Interviewer: The target is a ferredoxin from Halobacteroidaceae, with this sequence: MNDNSNSSIFTFNVCSGIKRNCPNVILDAEELKHKLKEIITAEDLSSYLIDGHKGRILPHFKFRIGIAGCPNGCSRPQVMDLSLLARIRPKVEGENCISCGKCVDACKETAIKLNDDKIPVVNYERCFLCGDCIKSCPVNSIIGTKQGWSFAIGGKLGRHPQFAIKLSELMSTEKIMDIFPDLIKFYNQQRKGKEKLALVVNRLGIERIREELL

The starting minibinder is: DANERILSELRFLYRRQPYAFIPIFEFFAKYSKLSKEVRKEARRLLKKLKKKVGPGRLNRIRF

Computed backbone of the complex, before any changes:
């Protein structure tokens, strides 16, 4: 965590998955960080949030962005203002399946069961989109059909800790770049004083915010 | 219900990557004012982790 910039109001907490060759990495969290920093500069997004600060910006006033290259969230995005977790959607092709059950064993969410024909079936309402079943399949009968980021907002620590609340489960990097400036402008327009994004989310409700930004 | 969503998320994080979230479990055990249920669950999860690993190992997995 770097806070040696007195004028910077954005901070990034990014998992080390790419640098450490983590086998769970789905998408490059450092690449996303780089793209967001470019947008912050190009659109002068800091100016919307600084609110007359002179000198050092206190840590609890900073806008915290957490990015992780897989749903495990080692950088702890779930308690940041903006939470971005890479995800991958599995699809069962079936034809090469040997009915070994490795995908069922790999799924910590109990989202996969074998049907009467001994072919795995995914319950997408329970699925965490982590890709463990894809990696566990020895015959490529389960493939990843779509990759993206969960996009959640309003996490915080302090006296009233709160997990970020999902706006979208599987959002493209391009869409994130489109809506991120709008999120910052919306937050600035809706906040009362220097309140954290979590309070804005709690007051307005996630459904209204989803309709406004998405 | 807000309490149910928080409890579900705590249990979810415990299943996926409990060691990375020890500081969050500690926070929710101490500083949550939402309910006694949330504080109790966070403490329960921490107790289970301490039984699985020694104190030295817990200190090394913090980042």
């Amino acid at each position: 965590m770097n806070d040696n910039s007195n004028s910077s109001i954005f901070t990034f907490n990014v998992c080390s998955g790419i640098k450490r060759n983590c086998p769970n990495v789905i998408l490059d969290a450092e690449e996303l960080k780089h793209k967001l920093k470019e947008i912050i500069t190009a659109e002068d997004l800091s100016s919307y949030l600084i609110d007359g600060h002179k000198g050092r910006i206190l840590p609890h006033f900073k806008f915290r962005i957490g990015i992780a290259g897989c749903p495990n969230g080692c950088s702890r995005p779930q308690v940041m203002d903006l939470s971005l977790l890479a995800r991958i959607r599995p699809k069962v092709e079936g034809e090469n399946c040997i009915s070994c059950g490795k995908c069922v064993d790999a799924c910590k969410e109990t989202a996969i069961k074998l049907n009467d024909d001994k072919i795995p079936v995914v319950n997408y309402e329970r699925c965490f989109l982590c890709g463990d079943c894809i990696k566990s399949c020895p015959v490529n009968s389960i493939i990843g059909t779509k990759q993206g980021w969960s996009f959640a907002i309003g996490g915080k620590l302090g006296r009233h800790p709160q997990f970020a609340i999902k706006l979208s489960e599987l959002m493209s990097t391009e869409k994130i770049m489109d809506i991120f400036p709008d999120l910052i402008k919306f937050y600035n327009q809706q906040r009362k004083g220097k309140e954290k994004l979590a309070l804005v989310v709690n007051r307005l409700g996630i459904e209204r915010i989803r309709e406004e930004l998405l | 219900d807000a309490n149910e969503r928080i409890l579900s998320e705590l249990r979810f994080l415990y299943r996926r990557q409990p060691y990375a979230f020890i500081p969050i479990f500690e926070f929710f055990a101490k500083y949550s004012k939402l309910s006694k249920e949330v504080r109790k669950e966070a403490r329960r999860l921490l107790k289970k982790l301490k039984k699985k690993v020694g104190p030295g190992r817990l200190n090394r997995i913090r980042f």

Designer: Every structure and outcome here is a computed prediction, with no affinity measurement to back it up.

Interviewer: The first round is R16E on the binder. What happens?

Designer: It comes out behind in the prediction. R16, on the binder's first helix, forms a salt bridge with the target's D132, hydrogen-bonds to its N72 and rests against its C130, though it also lies near the positive K108. The glutamate variant cannot be placed on the target with confidence, so its contacts are unknown. A negative charge facing D132 would plausibly turn attraction into repulsion. The starting design remains the parent sequence.

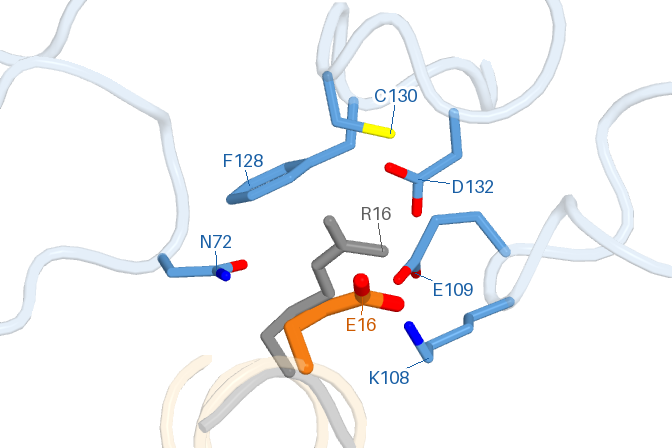
R16E, with the variant laid onto the earlier design's pose, showing the old side chain in gray, the new one in orange, and target residues including N72, C130 and D132 in blue. Only one of the repeated predictions is pictured each time, with dashes for its possible hydrogen bonds; the description keeps to bonds found in a majority of the models.

Interviewer: What about K33E?

Designer: The prediction is about level. K33, in a binder loop, touches the target's H160 and sits near the like charge of its R159. Glutamate removes that pairing and keeps the H160 contact, but forms no salt bridge. Elsewhere, the binder's R15 and F63 pick up contacts with the target's K108 and L157. The charge at position 33 seems to matter little, and the lysine stays.

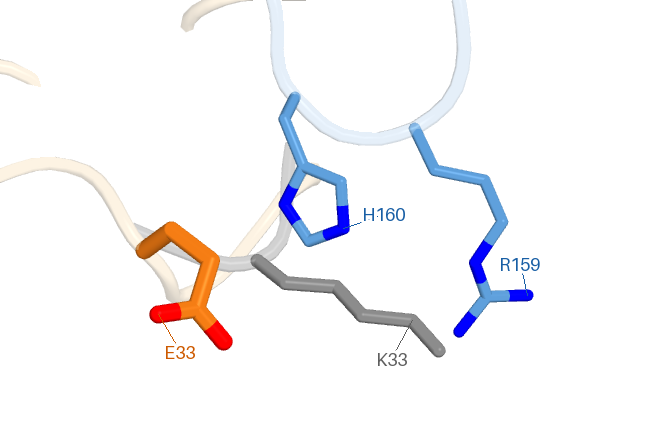
K33E beside the target's R159 and H160.

Interviewer: How does R16V do?

Designer: Valine comes out behind in the prediction. Again the modelled placement is too uncertain to read. Valine is short and uncharged, so it can supply neither the salt bridge to the target's D132 nor the hydrogen bond to its N72. Since it brings no repulsion, I infer that losing arginine's reach and polar bonds is costly in itself.

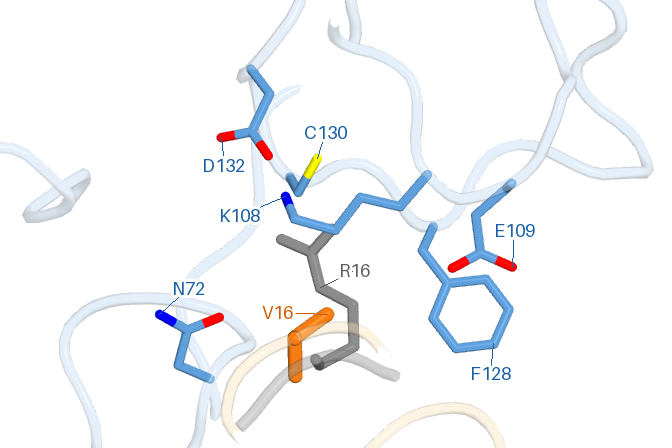
R16V with the target's N72, K108, C130 and D132.

Interviewer: And F27A, on the binder's second helix?

Designer: That comes out far ahead in the prediction and becomes the parent sequence. The phenylalanine lies against the target's L157, while alanine reaches both L157 and P161. The binder's R15 gains contact with the target's K108, and its F21 and K33 lose contact with the target's Q78 and H160, respectively. Perhaps the ring is too bulky here, and a methyl group lets the helix settle closer to the target loop.

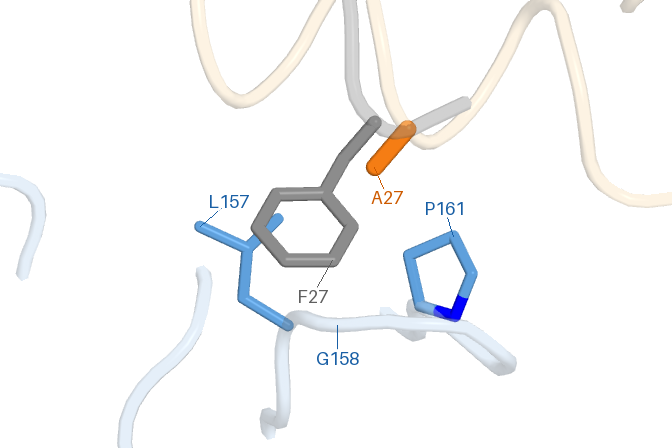
F27A next to the target's L157, G158 and P161.

Interviewer: The next round pairs I6G/R16Q. How does it fare?

Designer: The pair falls far behind in the prediction. On the first helix, I6 sits against the target's F163, which glycine only grazes. Glutamine at 16 stays beside the target's N72 but loses the salt bridge to D132. The binder's Y31 also shifts from the target's H160 to R159. Lost hydrophobic contact, lost charge pairing and glycine's tendency to loosen a helix could all contribute, and this round cannot separate them.

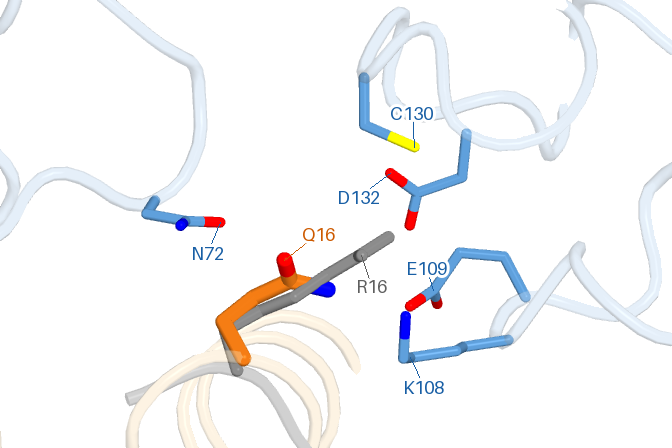
R16Q, one mutation of the pair, with the target's N72, E109 and D132.

Interviewer: What does F63V do at the binder's C terminus?

Designer: It makes no real difference to the prediction. In the parent sequence, F63 has no consistent contact with the target. Valine does touch the target's R76, but a contact from a probably flexible chain end may be worth little. It is not carried forward.

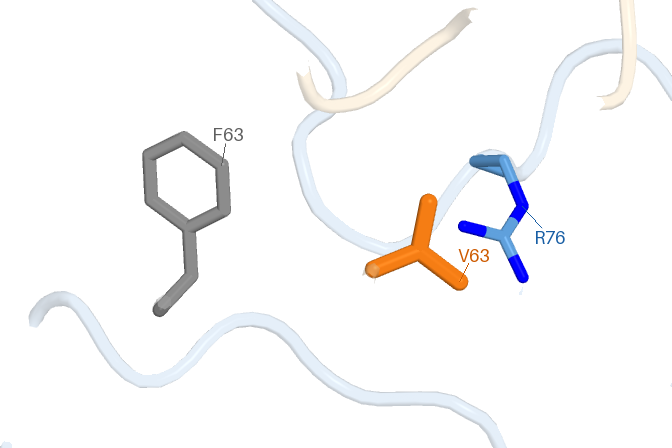
F63V near the target's R76, with the old binder laid onto the new pose.

Interviewer: Back on the first helix, what about F12R?

Designer: Arginine comes out ahead in the prediction. F12 lies against the target's P71, E109 and F128. Arginine gives up P71, keeps the other contacts and adds a salt bridge to E109. The binder's R16 and A20 also gain contacts with the target's F128 and C74, while its R15 loses one with K108. Arginine probably suits this mixed surface because its long stem can lie along the aromatic ring while its tip pairs with the acid. The parent sequence now carries F12R/F27A.

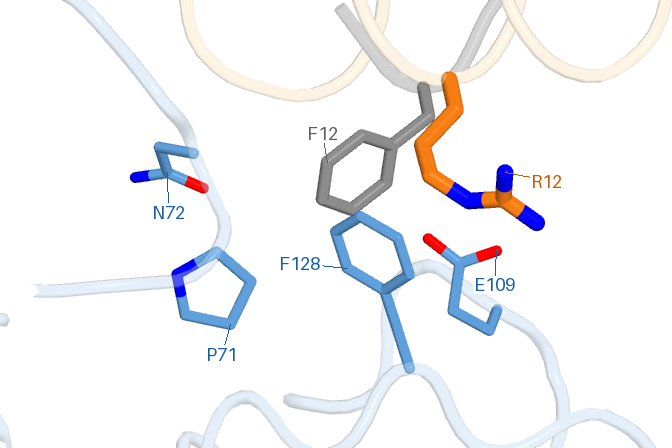
F12R among the target's P71, E109 and F128.

Interviewer: How about another arginine, Q17R?

Designer: The prediction hardly moves. Q17, in the loop between the binder's first and second helices, touches the target's N72 and C74, and arginine does the same. It finds no acidic partner there, which may be why the charge earns nothing. Glutamine stays.

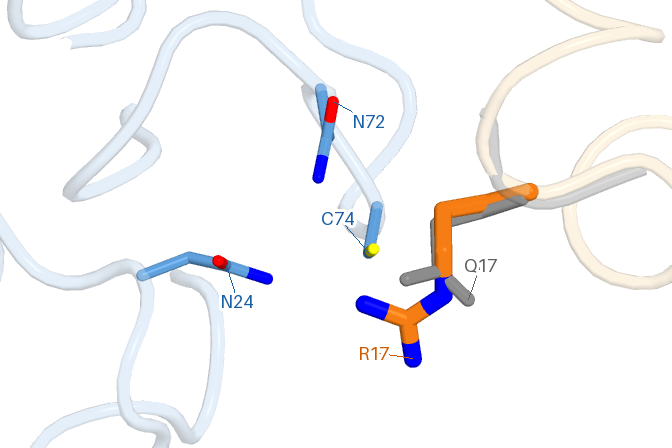
Q17R with the target's N24, N72 and C74.

Interviewer: Where does F21L land?

Designer: Roughly even with the parent sequence in the prediction. F21, early in the second helix, covers the target's G73, C74 and R76. Leucine keeps C74 and R76 but not G73, and the binder's Q17 loses touch with the target's N72 and C74. This suggests the aromatic ring is dispensable, though the mutation is not kept.

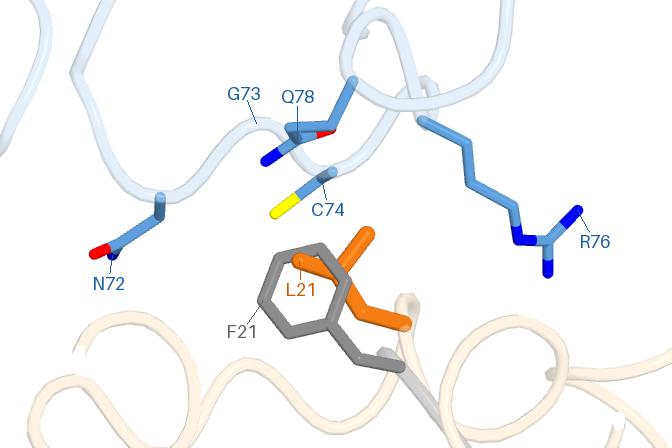
F21L beside the target's G73, C74 and R76.

Interviewer: What happens with R12Y/R15W?

Designer: Together they come out behind in the prediction. Both of these first-helix arginines form salt bridges with the target's E109, and R15 also hydrogen-bonds to the backbone of its K108. Tyrosine keeps only the contact with the target's F128, and tryptophan finds no lasting partner. The binder's R16 also loses its own salt bridge to E109 and its contacts with F128 and C130. Dismantling this charged cluster is the likely cost, but I cannot divide it between the mutations.

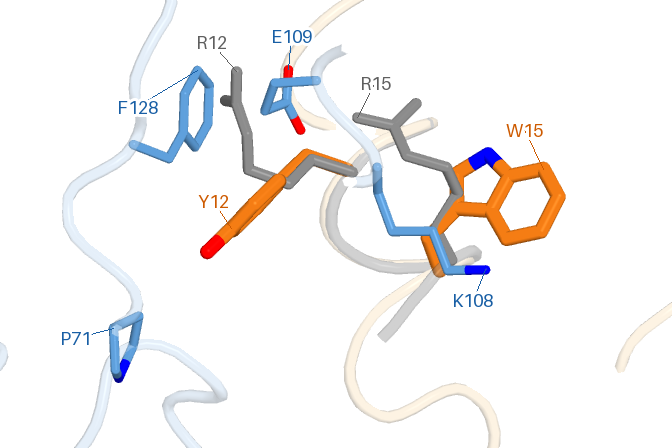
R12Y/R15W with the target's K108, E109 and F128.

Interviewer: And Y31K, in the loop after the second helix?

Designer: The prediction puts it behind. Y31 rests on the target's H160 and P161, whereas lysine merely brushes its R159. The binder's K33 and L34 pick up H160 and P161, evidently without making up the difference. A long, positive side chain may be a poor match beside R159, and it no longer covers the proline.

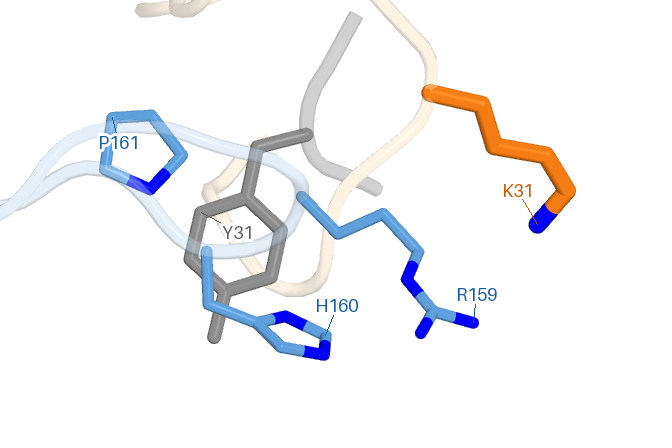
Y31K near the target's R159, H160 and P161.

Interviewer: What does R12Y do on its own?

Designer: It comes out behind in the prediction too. Tyrosine touches the target's E109 and F128 and even hydrogen-bonds to the backbone of P71, but the salt bridge is gone. The binder's R16 loses its E109 bridge and F128 contact, and its A20 leaves the target's C74. So this mutation is enough for a setback without R15W. With both phenylalanine and tyrosine trailing arginine, positive charge looks like the useful feature at 12.

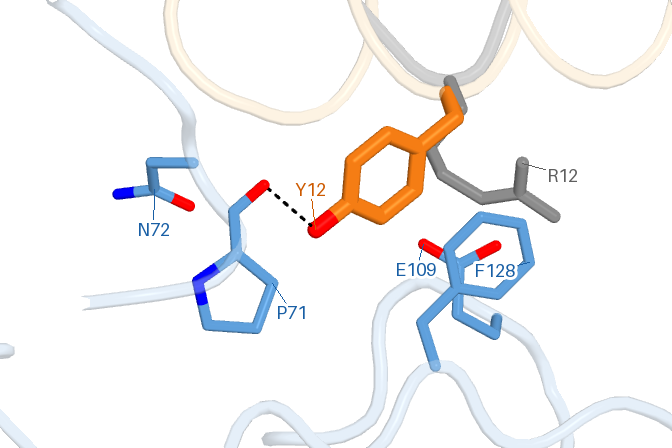
R12Y with the target's P71, E109 and F128.

Interviewer: How does the double mutation F21A/Y31A turn out?

Designer: It comes out ahead in the prediction and joins F12R/F27A in the parent sequence. Alanine at 21 gives up the ring's contacts with the target's G73, C74 and R76 and makes no stable ones of its own. Alanine at 31 keeps the target's P161 but releases H160, which the binder's K33 now touches. The binder's L13 loses contact with the target's Q78. These mostly lost contacts do not explain the gain. Less bulk may ease the fit, but neither alanine appears alone, so neither gets the credit.

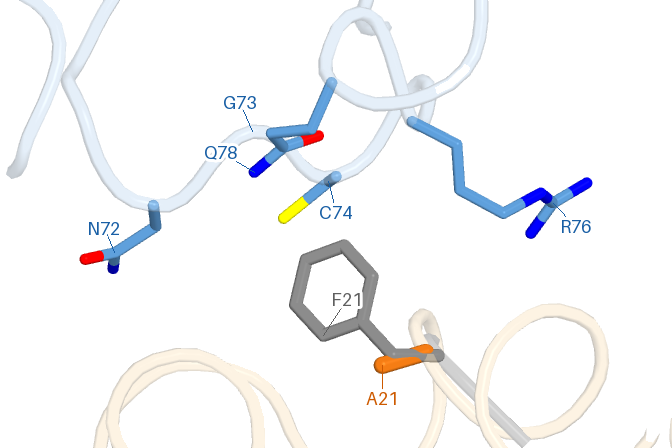
F21A, one mutation of the pair, beside the target's G73, C74 and R76.

Interviewer: What comes of I6Y?

Designer: A tie, more or less, in the prediction. Like isoleucine, tyrosine lies against the target's F163, and it adds contact with Q162 and a hydrogen bond to the F163 backbone. The binder's R5 also bonds to the backbone of the target's A164. Such bonds may do little more than replace bonds to water. Isoleucine stays.

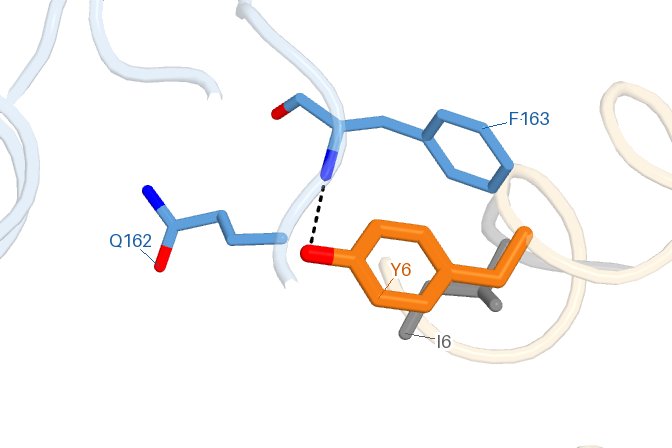
I6Y next to the target's Q162 and F163.

Interviewer: And F28Q/L34Y?

Designer: That pair comes out far behind in the prediction. F28, on the second helix, spans the target's P161, Q162 and F163, while glutamine retains only P161. In the binder's loop, L34 hardly reaches P161, whereas tyrosine leans on it and hydrogen-bonds to its backbone. I suspect the loss of the hydrophobic ring beside F163, but the tyrosine could also be disruptive, and neither mutation is isolated.

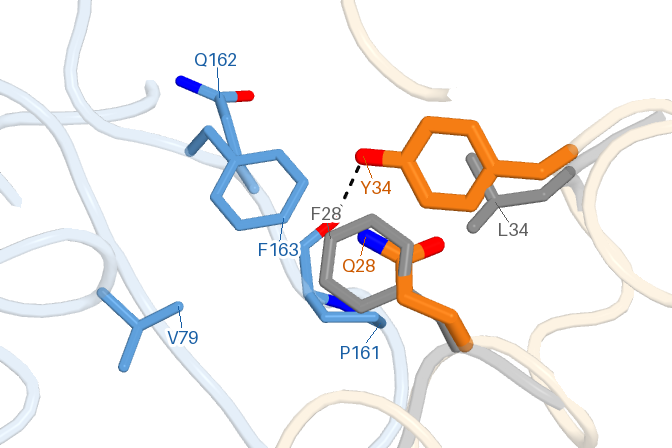
F28Q/L34Y with the target's P161, Q162 and F163.

Interviewer: What about reversing a charge with E9R?

Designer: The prediction is essentially unchanged. Both side chains at this first-helix position lie against the target's F163, and arginine adds a hydrogen bond to the backbone of its A164. Since opposite charges do equally well, the contact probably relies on the side chain's hydrocarbon stem. Glutamate stays.

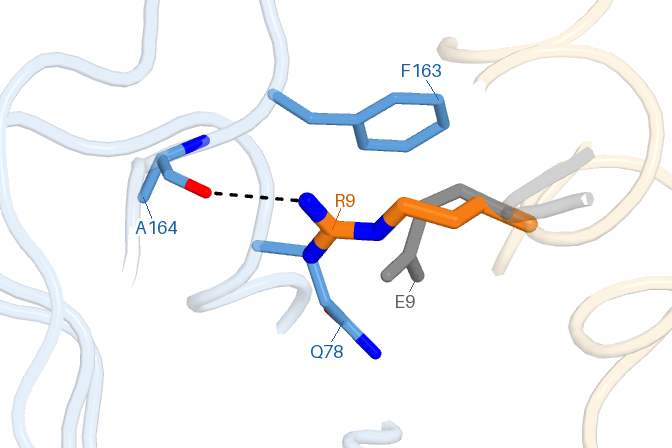
E9R with the target's Q78, F163 and A164.

Interviewer: How does I24K fare?

Designer: Lysine lands far behind in the prediction. I24, on the second helix, nestles among the target's R76, V79 and F163. The variant has no reliable modelled position, so I cannot describe its contacts. Most likely a charge is unwelcome against the nonpolar V79 and F163, especially a positive one so near R76.

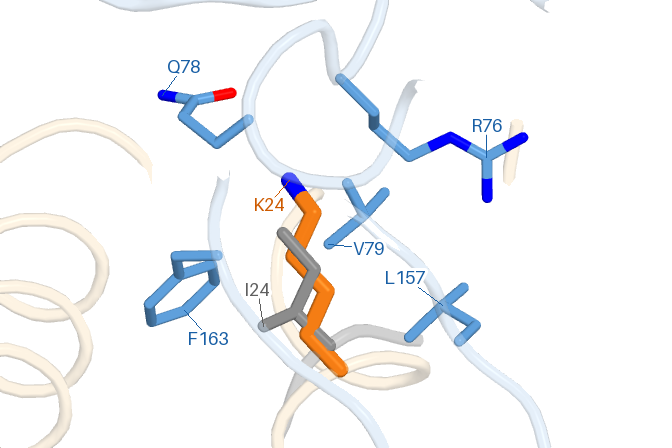
I24K among the target's R76, V79 and F163.

Interviewer: And A27S?

Designer: It comes out neither ahead nor behind in the prediction. In the parent sequence, A27 touches the target's P161. Serine keeps that, adds L157 and hydrogen-bonds to the backbone of G158. With alanine and serine level and phenylalanine far behind alanine, small size seems to matter more than polarity here. Alanine stays.

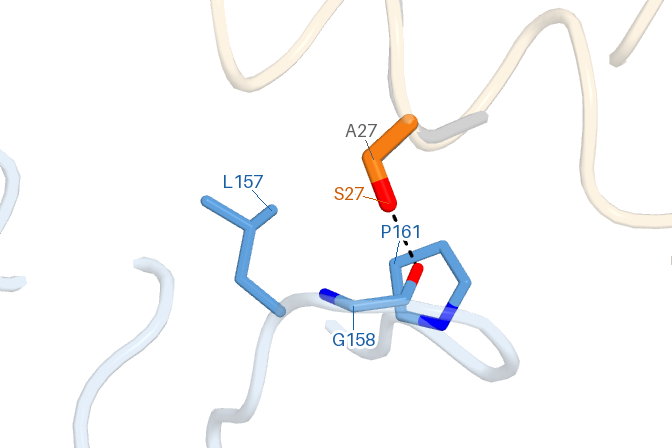
A27S beside the target's L157, G158 and P161.

Interviewer: Which design is best overall?

Designer: The one carrying F12R/F21A/F27A/Y31A. It comes out far ahead of the starting design in the prediction, with a confidently modelled interface. Its sequence is: DANERILSELRRLYRRQPYAAIPIFEAFAKASKLSKEVRKEARRLLKKLKKKVGPGRLNRIRF

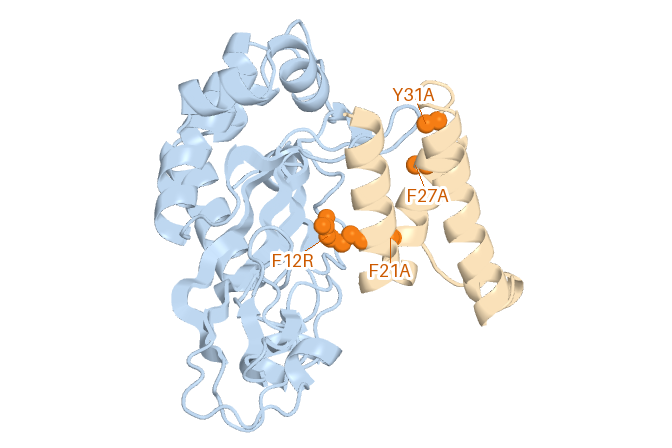
The whole final complex, with the target in pale blue, the binder in pale orange and the side chains that differ from the start as orange spheres.

Interviewer: So what does this target want from a binder?

Designer: The predictions favor a charged patch alongside a hydrophobic one. The binder's R12, R15 and R16 all pair with the target's E109, and R16 also reaches its D132 and N72. The evidence for arginine is clearest at 12 and 16. The target's F163 is surrounded by the binder's I6, E9, L10, L13, I24 and F28, and nonpolar side chains look especially valuable at 24 and, less certainly, 28. Near the target's P161, the predictions favor a small residue at binder position 27, and alanines at 21 and 31 help as a pair.

They argue against glutamate or valine at binder position 16, aromatics at 12, a bulky ring at 27, and lysine at 24 or 31. Positions 9, 17, 33 and 63 tolerate the substitutions tried, and extra hydrogen bonds to the target's backbone bring no predicted gain by themselves.